Side-chain swaps in a nanobody against a DUF4440 domain protein

The target is a DUF4440 domain-containing protein from Geodermatophilaceae.

Target sequence: MARSDIDALNQTFEQGLEKGDADMVASVYAPDARLFPPGSDVVEGSAIRDFWQGAIDSGMGGGLETESLEEHGDIAVEQGRYVLRAAGDVVERGKYVVVHRQQPDGTWRFGLDIWNSSDPSASPA

Starting nanobody, numbered sequentially rather than by an antibody scheme: QLQLVESGGGLVQAGGSMRLSCAASRNTIRYVVGWHRQAPGKQRELVAKIVGDVIQYADSVKGRFTISRDNTKNTVYLQMNSLKVEDTAVYYCAATNIESFIEYWGQGTQVTVSS

Computed backbone of the complex, before any changes:
């Protein structure tokens, strides 16, 4: 059951980026969610929307591909790979882990979201 | 952390050409690098941007302006041809990291196109 709901969340995330809709992207996150982006401190609260607005403003879209999902009651741990695209061309590849949390109404949301580049030319800044 | 320094601005007659340079303190291969401009009393607007091999231009400059990158010099250029008085503005270089979306700006360089 969680897999199909999580697939739908990932589609909503992708569509939000593609359409330039930061509210749609932010809607997949739980109210207490946290992002752990490379090169910045933890992002939470209303800053999550602002973070993804930055991606949209940079002209970025992308795709997610789930590689594994491990469900433990009201938590599911998803590992996957992503691409970032600019005007249809891949400009970044990477991998992620998302801890999903089932909400009181039974829906699933992103809870903890960490990712980083798989590009060998990526360097710590 | 990332420093950007624009150069090449100045006074030019309409119909003329000018090349702006944006020198970065390190390579920008993992950045969206763009030129923006702000005319007096107007909002800042995107002119051109480059990330990897992907290039985009504002409609108002297509066919007249060319953005390019020299990774050996950590420099992004804006070649401006067929300049119009309407191109008069302060031109800013900006770079946004493609992972963190942290944005860095230069101080700007004035371009003045006289009739």
């Amino acid at each position: 059951m969680a897999r199909s709901d999580i697939d739908a969340l990932n589609q909503t995330f992708e569509q939000g980026l593609e359409k330039g809709d930061a509210d749609m992207v932010a809607s997949v996150y739980a109210p207490d969610a946290r992002l752990f982006p490379p090169g910045s401190d933890v992002v939470e609260g209303s800053a999550i929307r602002d973070f993804w607005q930055g991606a949209i403003d940079s002209g970025m879209g992308g795709g997610l591909e789930t590689e594994s999902l491990e469900e433990h009651g009201d938590i599911a741990v998803e590992q996957g790979r992503y691409v970032l695209r600019a005007a249809g061309d891949v400009v970044e590849r990477g991998k992620y882990v998302v801890v999903h949390r089932q909400q009181p109404d039974g829906t699933w949301r992103f809870g903890l979201d960490i990712w980083n580049s798989s590009d060998p030319s990526a360097s710590p800044a | 952390q990332l420093q950007l320094v624009e150069s090449g601005g100045g006074l030019v007659q309409a119909g003329g050409s000018m090349r702006l340079s944006c020198a970065a303190s390190r390579n920008t291969i993992r950045y969206v690098v763009g030129w923006h401009r702000q005319a007096p009393g107007k909002q800042r607007e995107l002119v051109a941007k480059i990330v990897g091999d992907v290039i985009q231009y504002a409609d108002s400059v297509k066919g007249r302006f060319t953005i390019s990158r020299d990774n050996t010099k950590n420099t992004v250029y804006l070649q401006m041809n067929s300049l119009k008085v309407e191109d008069t503005a302060v031109y800013y270089c900006a770079a946004t990291n493609i992972e963190s979306f942290i944005e860095y700006w230069g101080q700007g360089t004035q371009v003045t196109v006289s009739s």

All structures and changes in binding described here are computed predictions, not laboratory measurements.

The first variant carries R30S, in the nanobody's CDR1. In the starting design, which serves as the parent, R30 forms salt bridges with target E92 and D119 and rests against target A122. The variant ranks far worse, and the model finds no reliable placement for it. Serine is short and neutral, so it probably can neither reach the two carboxylates nor offset their charge.

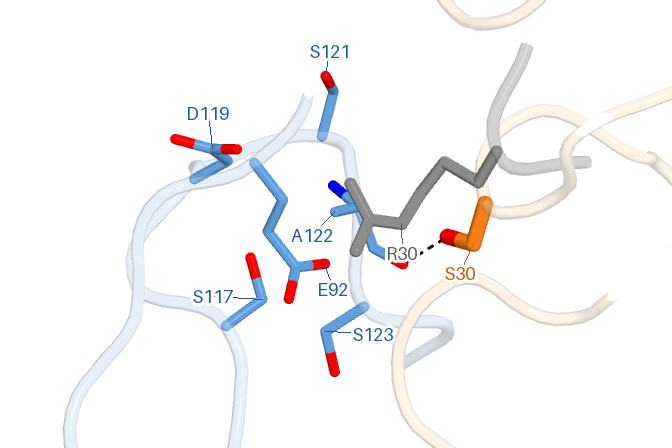
R30S beside target E92, D119 and A122, with the old side chain in gray, the new one in orange and target residues in blue. Dashes in these pictures mark polar contacts in a single prediction; a bond that most other predictions lack is treated as absent in the text.

R30D replaces the same arginine, the partner of target E92 and D119, with an acid. This swap is predicted to be severely damaging. No dependable pose emerges, but a likely cause is repulsion, since a negative side chain would now face two negative target residues.

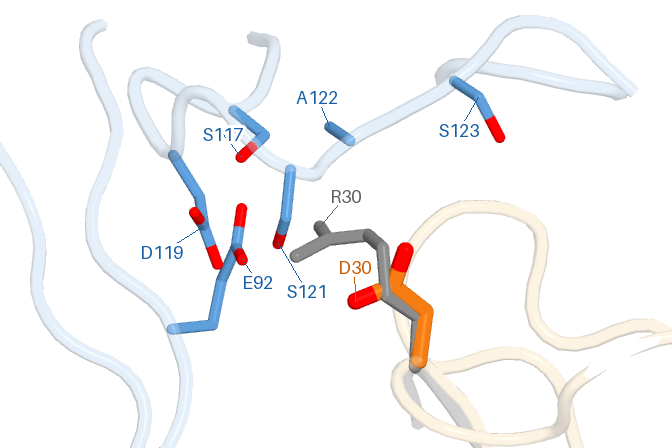
R30D laid onto the parent's pose, near target E92, S117 and D119.

In CDR3, E99G removes a side chain that lies against target P38 and close to the like charge of target E92. The variant ranks lower than the parent, and its position on the target is uncertain. Any relief of repulsion seems to be outweighed, perhaps by lost contact with the proline or by the flexibility that glycine adds to a loop.

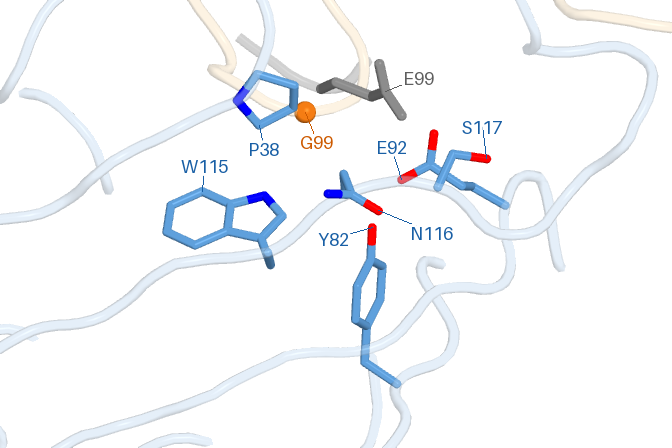
E99G with target P38, E92 and W115.

R30M exchanges the arginine that bridges target E92 and D119 for a long, uncharged side chain. It ranks worse, though by less than the serine and aspartate variants. The model does not settle on a bound arrangement. Methionine may preserve some of the packing offered by arginine's stem, but it cannot form salt bridges.

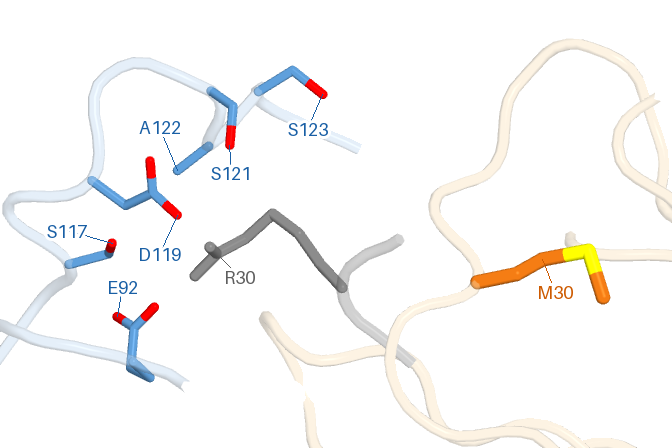
R30M superimposed on the parent's pose, beside target E92, D119 and A122.

I98F enlarges a CDR3 residue that only grazes target L84, V91 and E92. The result ranks far below the parent and has no trustworthy pose. Light contact need not mean spare room: a rigid ring may fit poorly here, or the branched isoleucine may help to shape the loop.

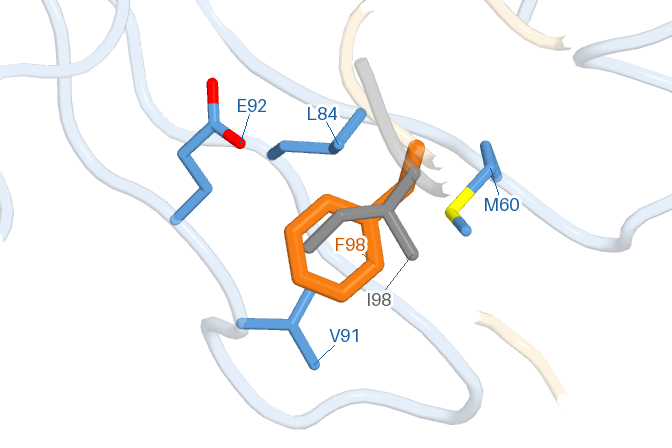
I98F among target M60, L84, V91 and E92.

The swap F101W alters the CDR3 ring that sits against F51, G54 and A55 on a target helix. It is predicted to be highly damaging, and the variant cannot be placed with confidence. A glycine in a helix leaves a shallow hollow where a ring can lie, and this one may suit a phenyl group better than the larger indole.

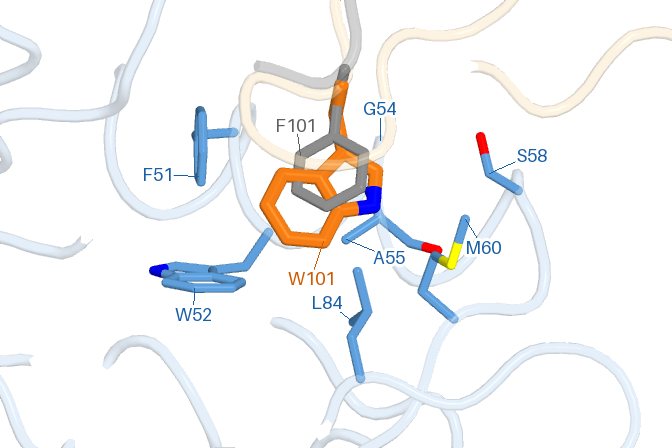
F101W with target F51, G54, A55 and M60.

E99F puts an aromatic ring in place of the binder glutamate that touches target P38 near E92. This variant ranks much lower, with no clear binding geometry. Rings often stack well on proline, but this one may be too bulky or too nonpolar for the site. Both swaps at this position remove the like charge, and neither is predicted to help.

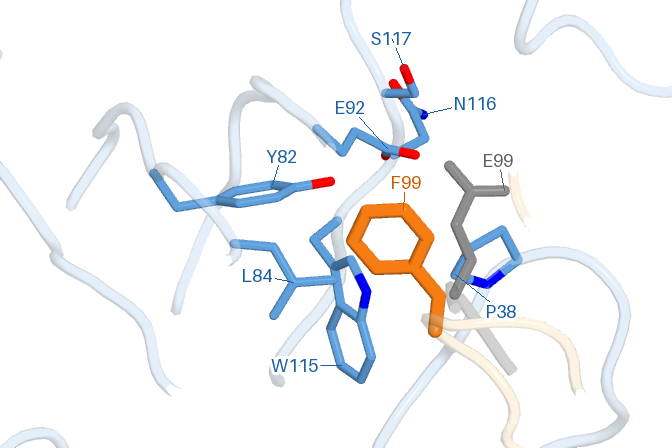
E99F near target P38, Y82, E92 and W115.

With F101I, the binder ring lying on target F51, G54 and A55 becomes a branched aliphatic group. The ranking falls far below the parent's, and the complex is too uncertain to show new contacts. Taken with the tryptophan variant, this suggests that the helix surface selects for the size and flatness of phenylalanine as well as its hydrophobicity.

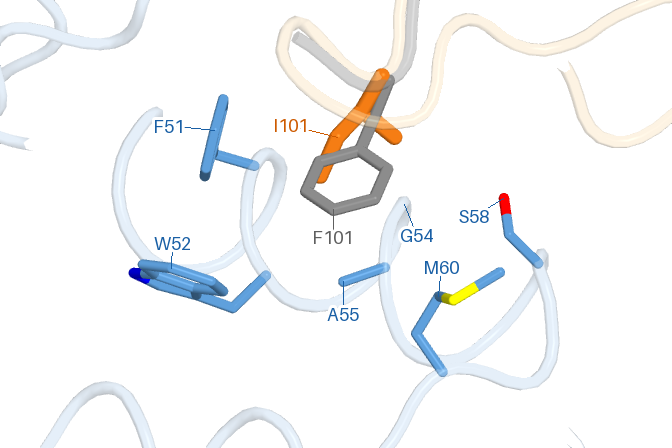
F101I laid onto the parent's pose, against target F51, G54 and A55.

I102V trims one carbon from a CDR3 residue that brushes target G39 and S40. The swap is predicted to be tolerated, ranking about level with the parent, and is not carried forward. Valine makes no consistent contact with the target, so the original touch probably contributes little.

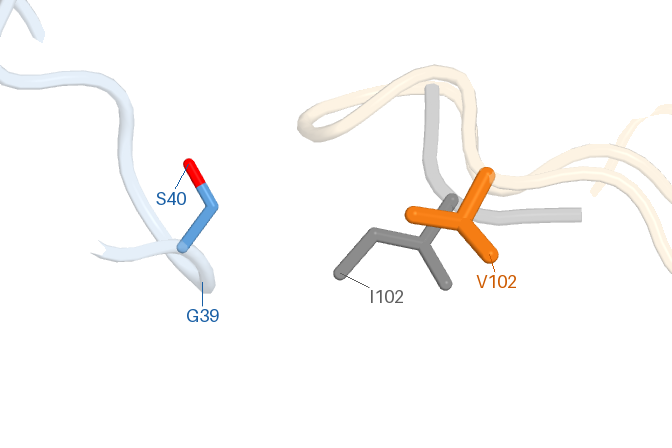
I102V next to target G39 and S40.

R30K offers a different positive group at the binder position that pairs with target E92 and D119 and touches A122. The variant ranks better and becomes the parent. Lysine keeps the salt bridge to E92 and the contact with A122, gives up the bridge to D119, and gains a hydrogen bond to target S117. A positive charge on a long stem appears to be what the serine, aspartate and methionine variants lack, and lysine's compact tip may fit among these polar groups better than arginine's broad one.

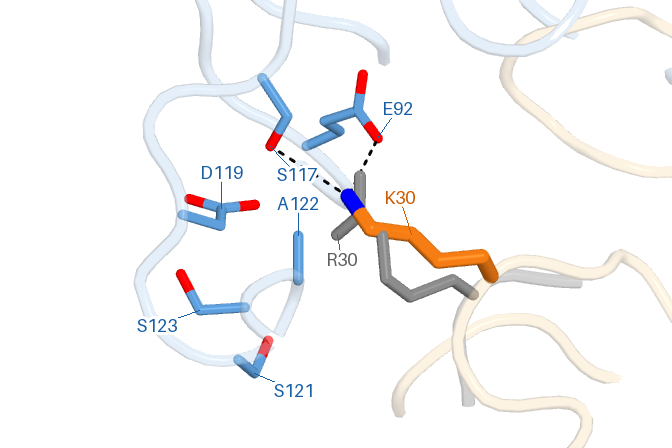
R30K with target E92, S117, D119 and A122.

On this parent, G52R adds a long, basic side chain in CDR2, where glycine has no lasting contact with the target. The swap is predicted to be advantageous and is kept. R52 lies along target V91, hydrogen-bonds to its backbone and forms a salt bridge with target E92. Elsewhere, binder V54 gains contact with V91, while binder K30 loses its contact with A122. The benefit probably comes from one side chain supplying packing, a hydrogen bond and a second positive partner for E92.

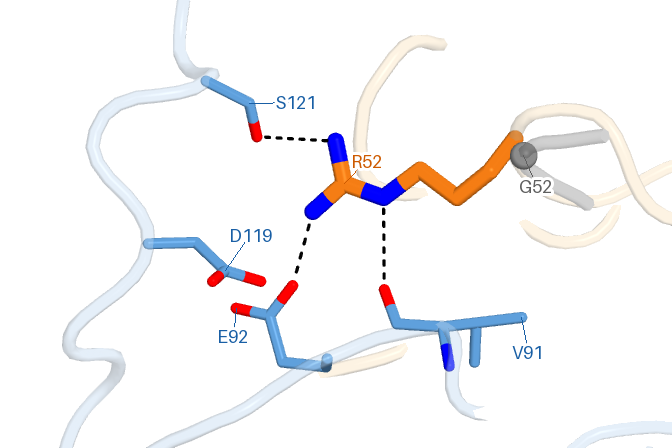
G52R beside target V91, E92, D119 and S121.

S100N lengthens a polar CDR3 residue that skims target P38, G39, S40 and F51. Ranking higher than the parent, this variant takes its place, with K30 and R52 retained. N100 hydrogen-bonds to the backbone of target P38 and G39, although binder V54 no longer touches V91. The amide probably reaches exposed backbone groups in this loop that the shorter serine cannot engage well.

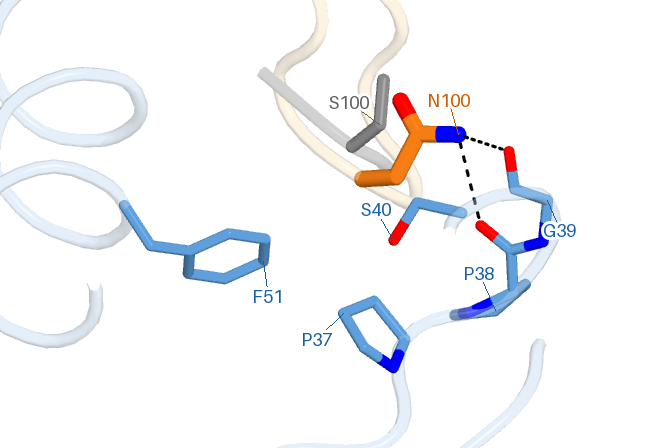
S100N with target P38, G39, S40 and F51.

I98E introduces an acid at a binder position whose isoleucine, in the current parent, rests against target E92. The variant ranks far worse and yields no convincing complex. A carboxylate here would probably repel E92, the partner of both K30 and R52 on the binder, and would also replace a nonpolar surface that seems to fit closely.

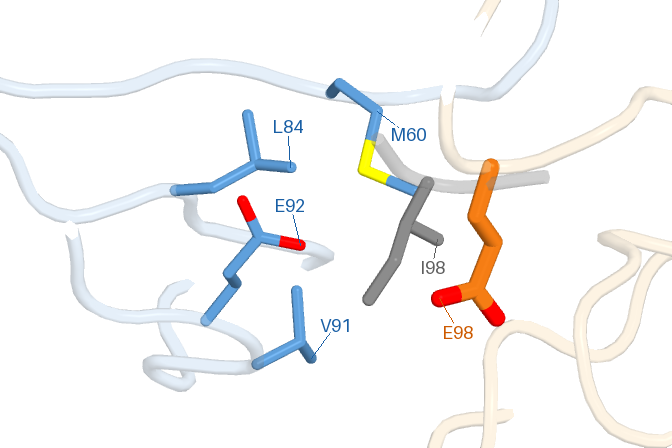
I98E among target M60, L84, V91 and E92.

K30Q substitutes a neutral amide for the binder lysine. In the parent, that lysine forms a salt bridge with target E92, lies against E92 and S121, and hydrogen-bonds to S117 and the backbone of D119. The swap is predicted to be damaging, and lysine stays. Q30 touches only target A122, while binder N100 picks up a contact with target S40. Loss of the salt bridge and hydrogen bonds is the likely cost, in keeping with the lower ranking of the other uncharged residues here.

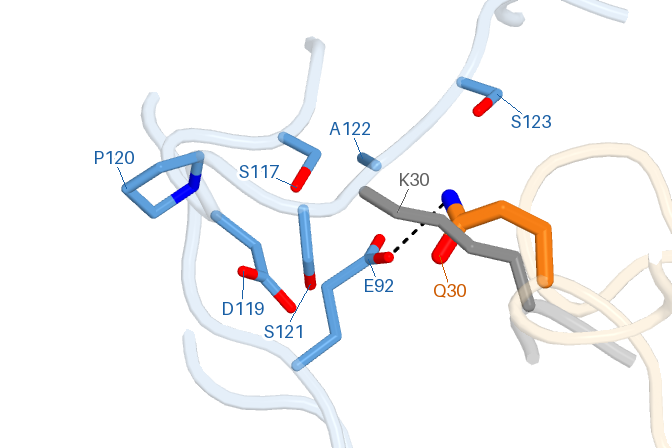
K30Q near target E92, S117, D119, S121 and A122.

I98N replaces the binder isoleucine next to target E92 with a polar but neutral residue of similar size. It ranks much lower than the parent, and its pose remains unresolved. Charge repulsion therefore cannot be the whole explanation at this position. With phenylalanine, glutamate and asparagine all faring poorly, both the shape and the nonpolar character of isoleucine appear to matter.

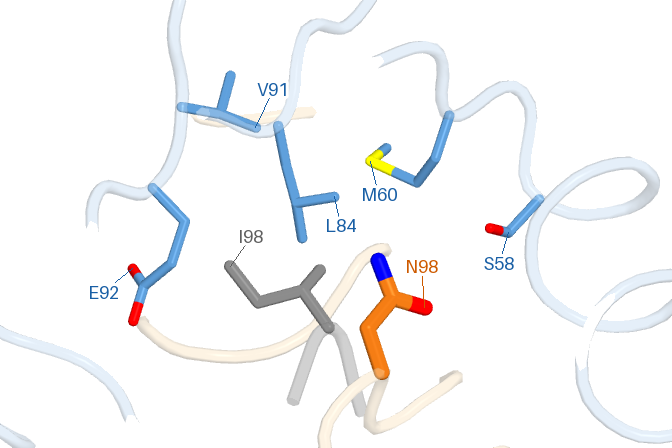
I98N overlaid on the parent's pose, with target M60, L84, V91 and E92.

T96D places an acid at the CDR3 position where threonine sits against target S58. The prediction is that this swap is strongly damaging, so the parent stands. There is no reliable structure to show why. Partly burying a charge may be costly, or the loop may depend on threonine's branched shape.

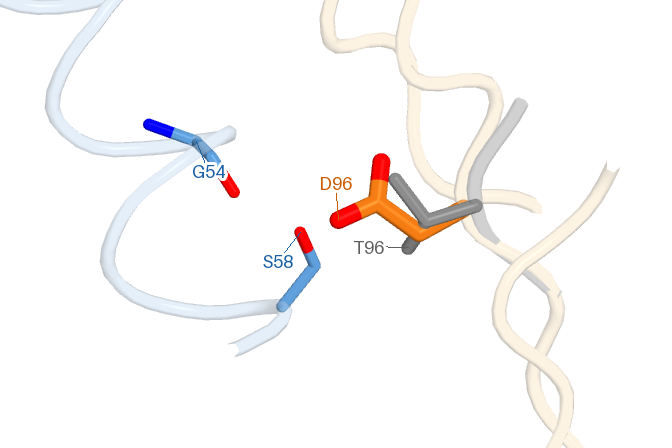
T96D laid onto the parent's pose, beside target G54 and S58.

The best design overall combines R30K, G52R and S100N. It ranks far better than the starting nanobody, and its interface is predicted with moderate confidence.

Final nanobody sequence: QLQLVESGGGLVQAGGSMRLSCAASRNTIKYVVGWHRQAPGKQRELVAKIVRDVIQYADSVKGRFTISRDNTKNTVYLQMNSLKVEDTAVYYCAATNIENFIEYWGQGTQVTVSS

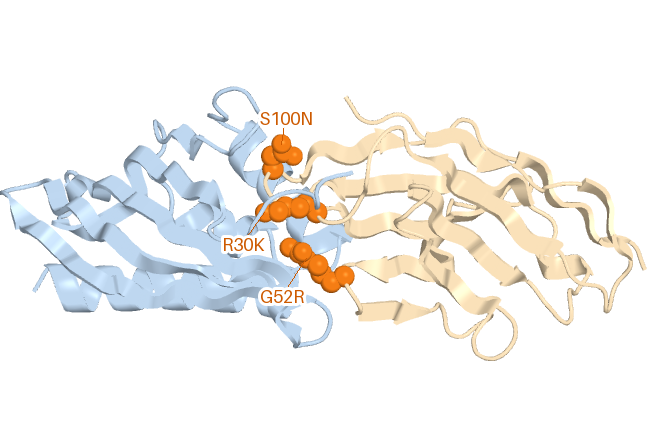
The whole final complex, with the target in pale blue, the nanobody in pale orange and the side chains from R30K, G52R and S100N as orange spheres.

Against this target, the predictions favor long, positive side chains directed at target E92. Lysine is the best of the residues tried at binder position 30, where it also hydrogen-bonds to target S117 and the backbone of D119. Arginine at position 52 shares E92 and engages target V91. At position 100 they favor asparagine, whose amide reaches the backbone of target P38 and G39.

Around these polar links, the predictions favor keeping the binder's close-fitting residues: the phenyl ring of F101 on target F51, G54, A55 and M60, the branched, nonpolar I98 beside E92, T96 against S58, and E99 on P38 despite the like charge nearby. Binder I29, K49, V51 and V54 also make modelled contacts, but no variant tests them, and position 102 tolerates a trim to valine. The changes to avoid, as far as the predictions go, are losing the positive charge at 30, placing an acid at 30, 96 or 98, making 98 polar, putting phenylalanine at 98 or 99, reducing 99 to glycine, and exchanging the ring at 101 for a larger ring or a branched chain.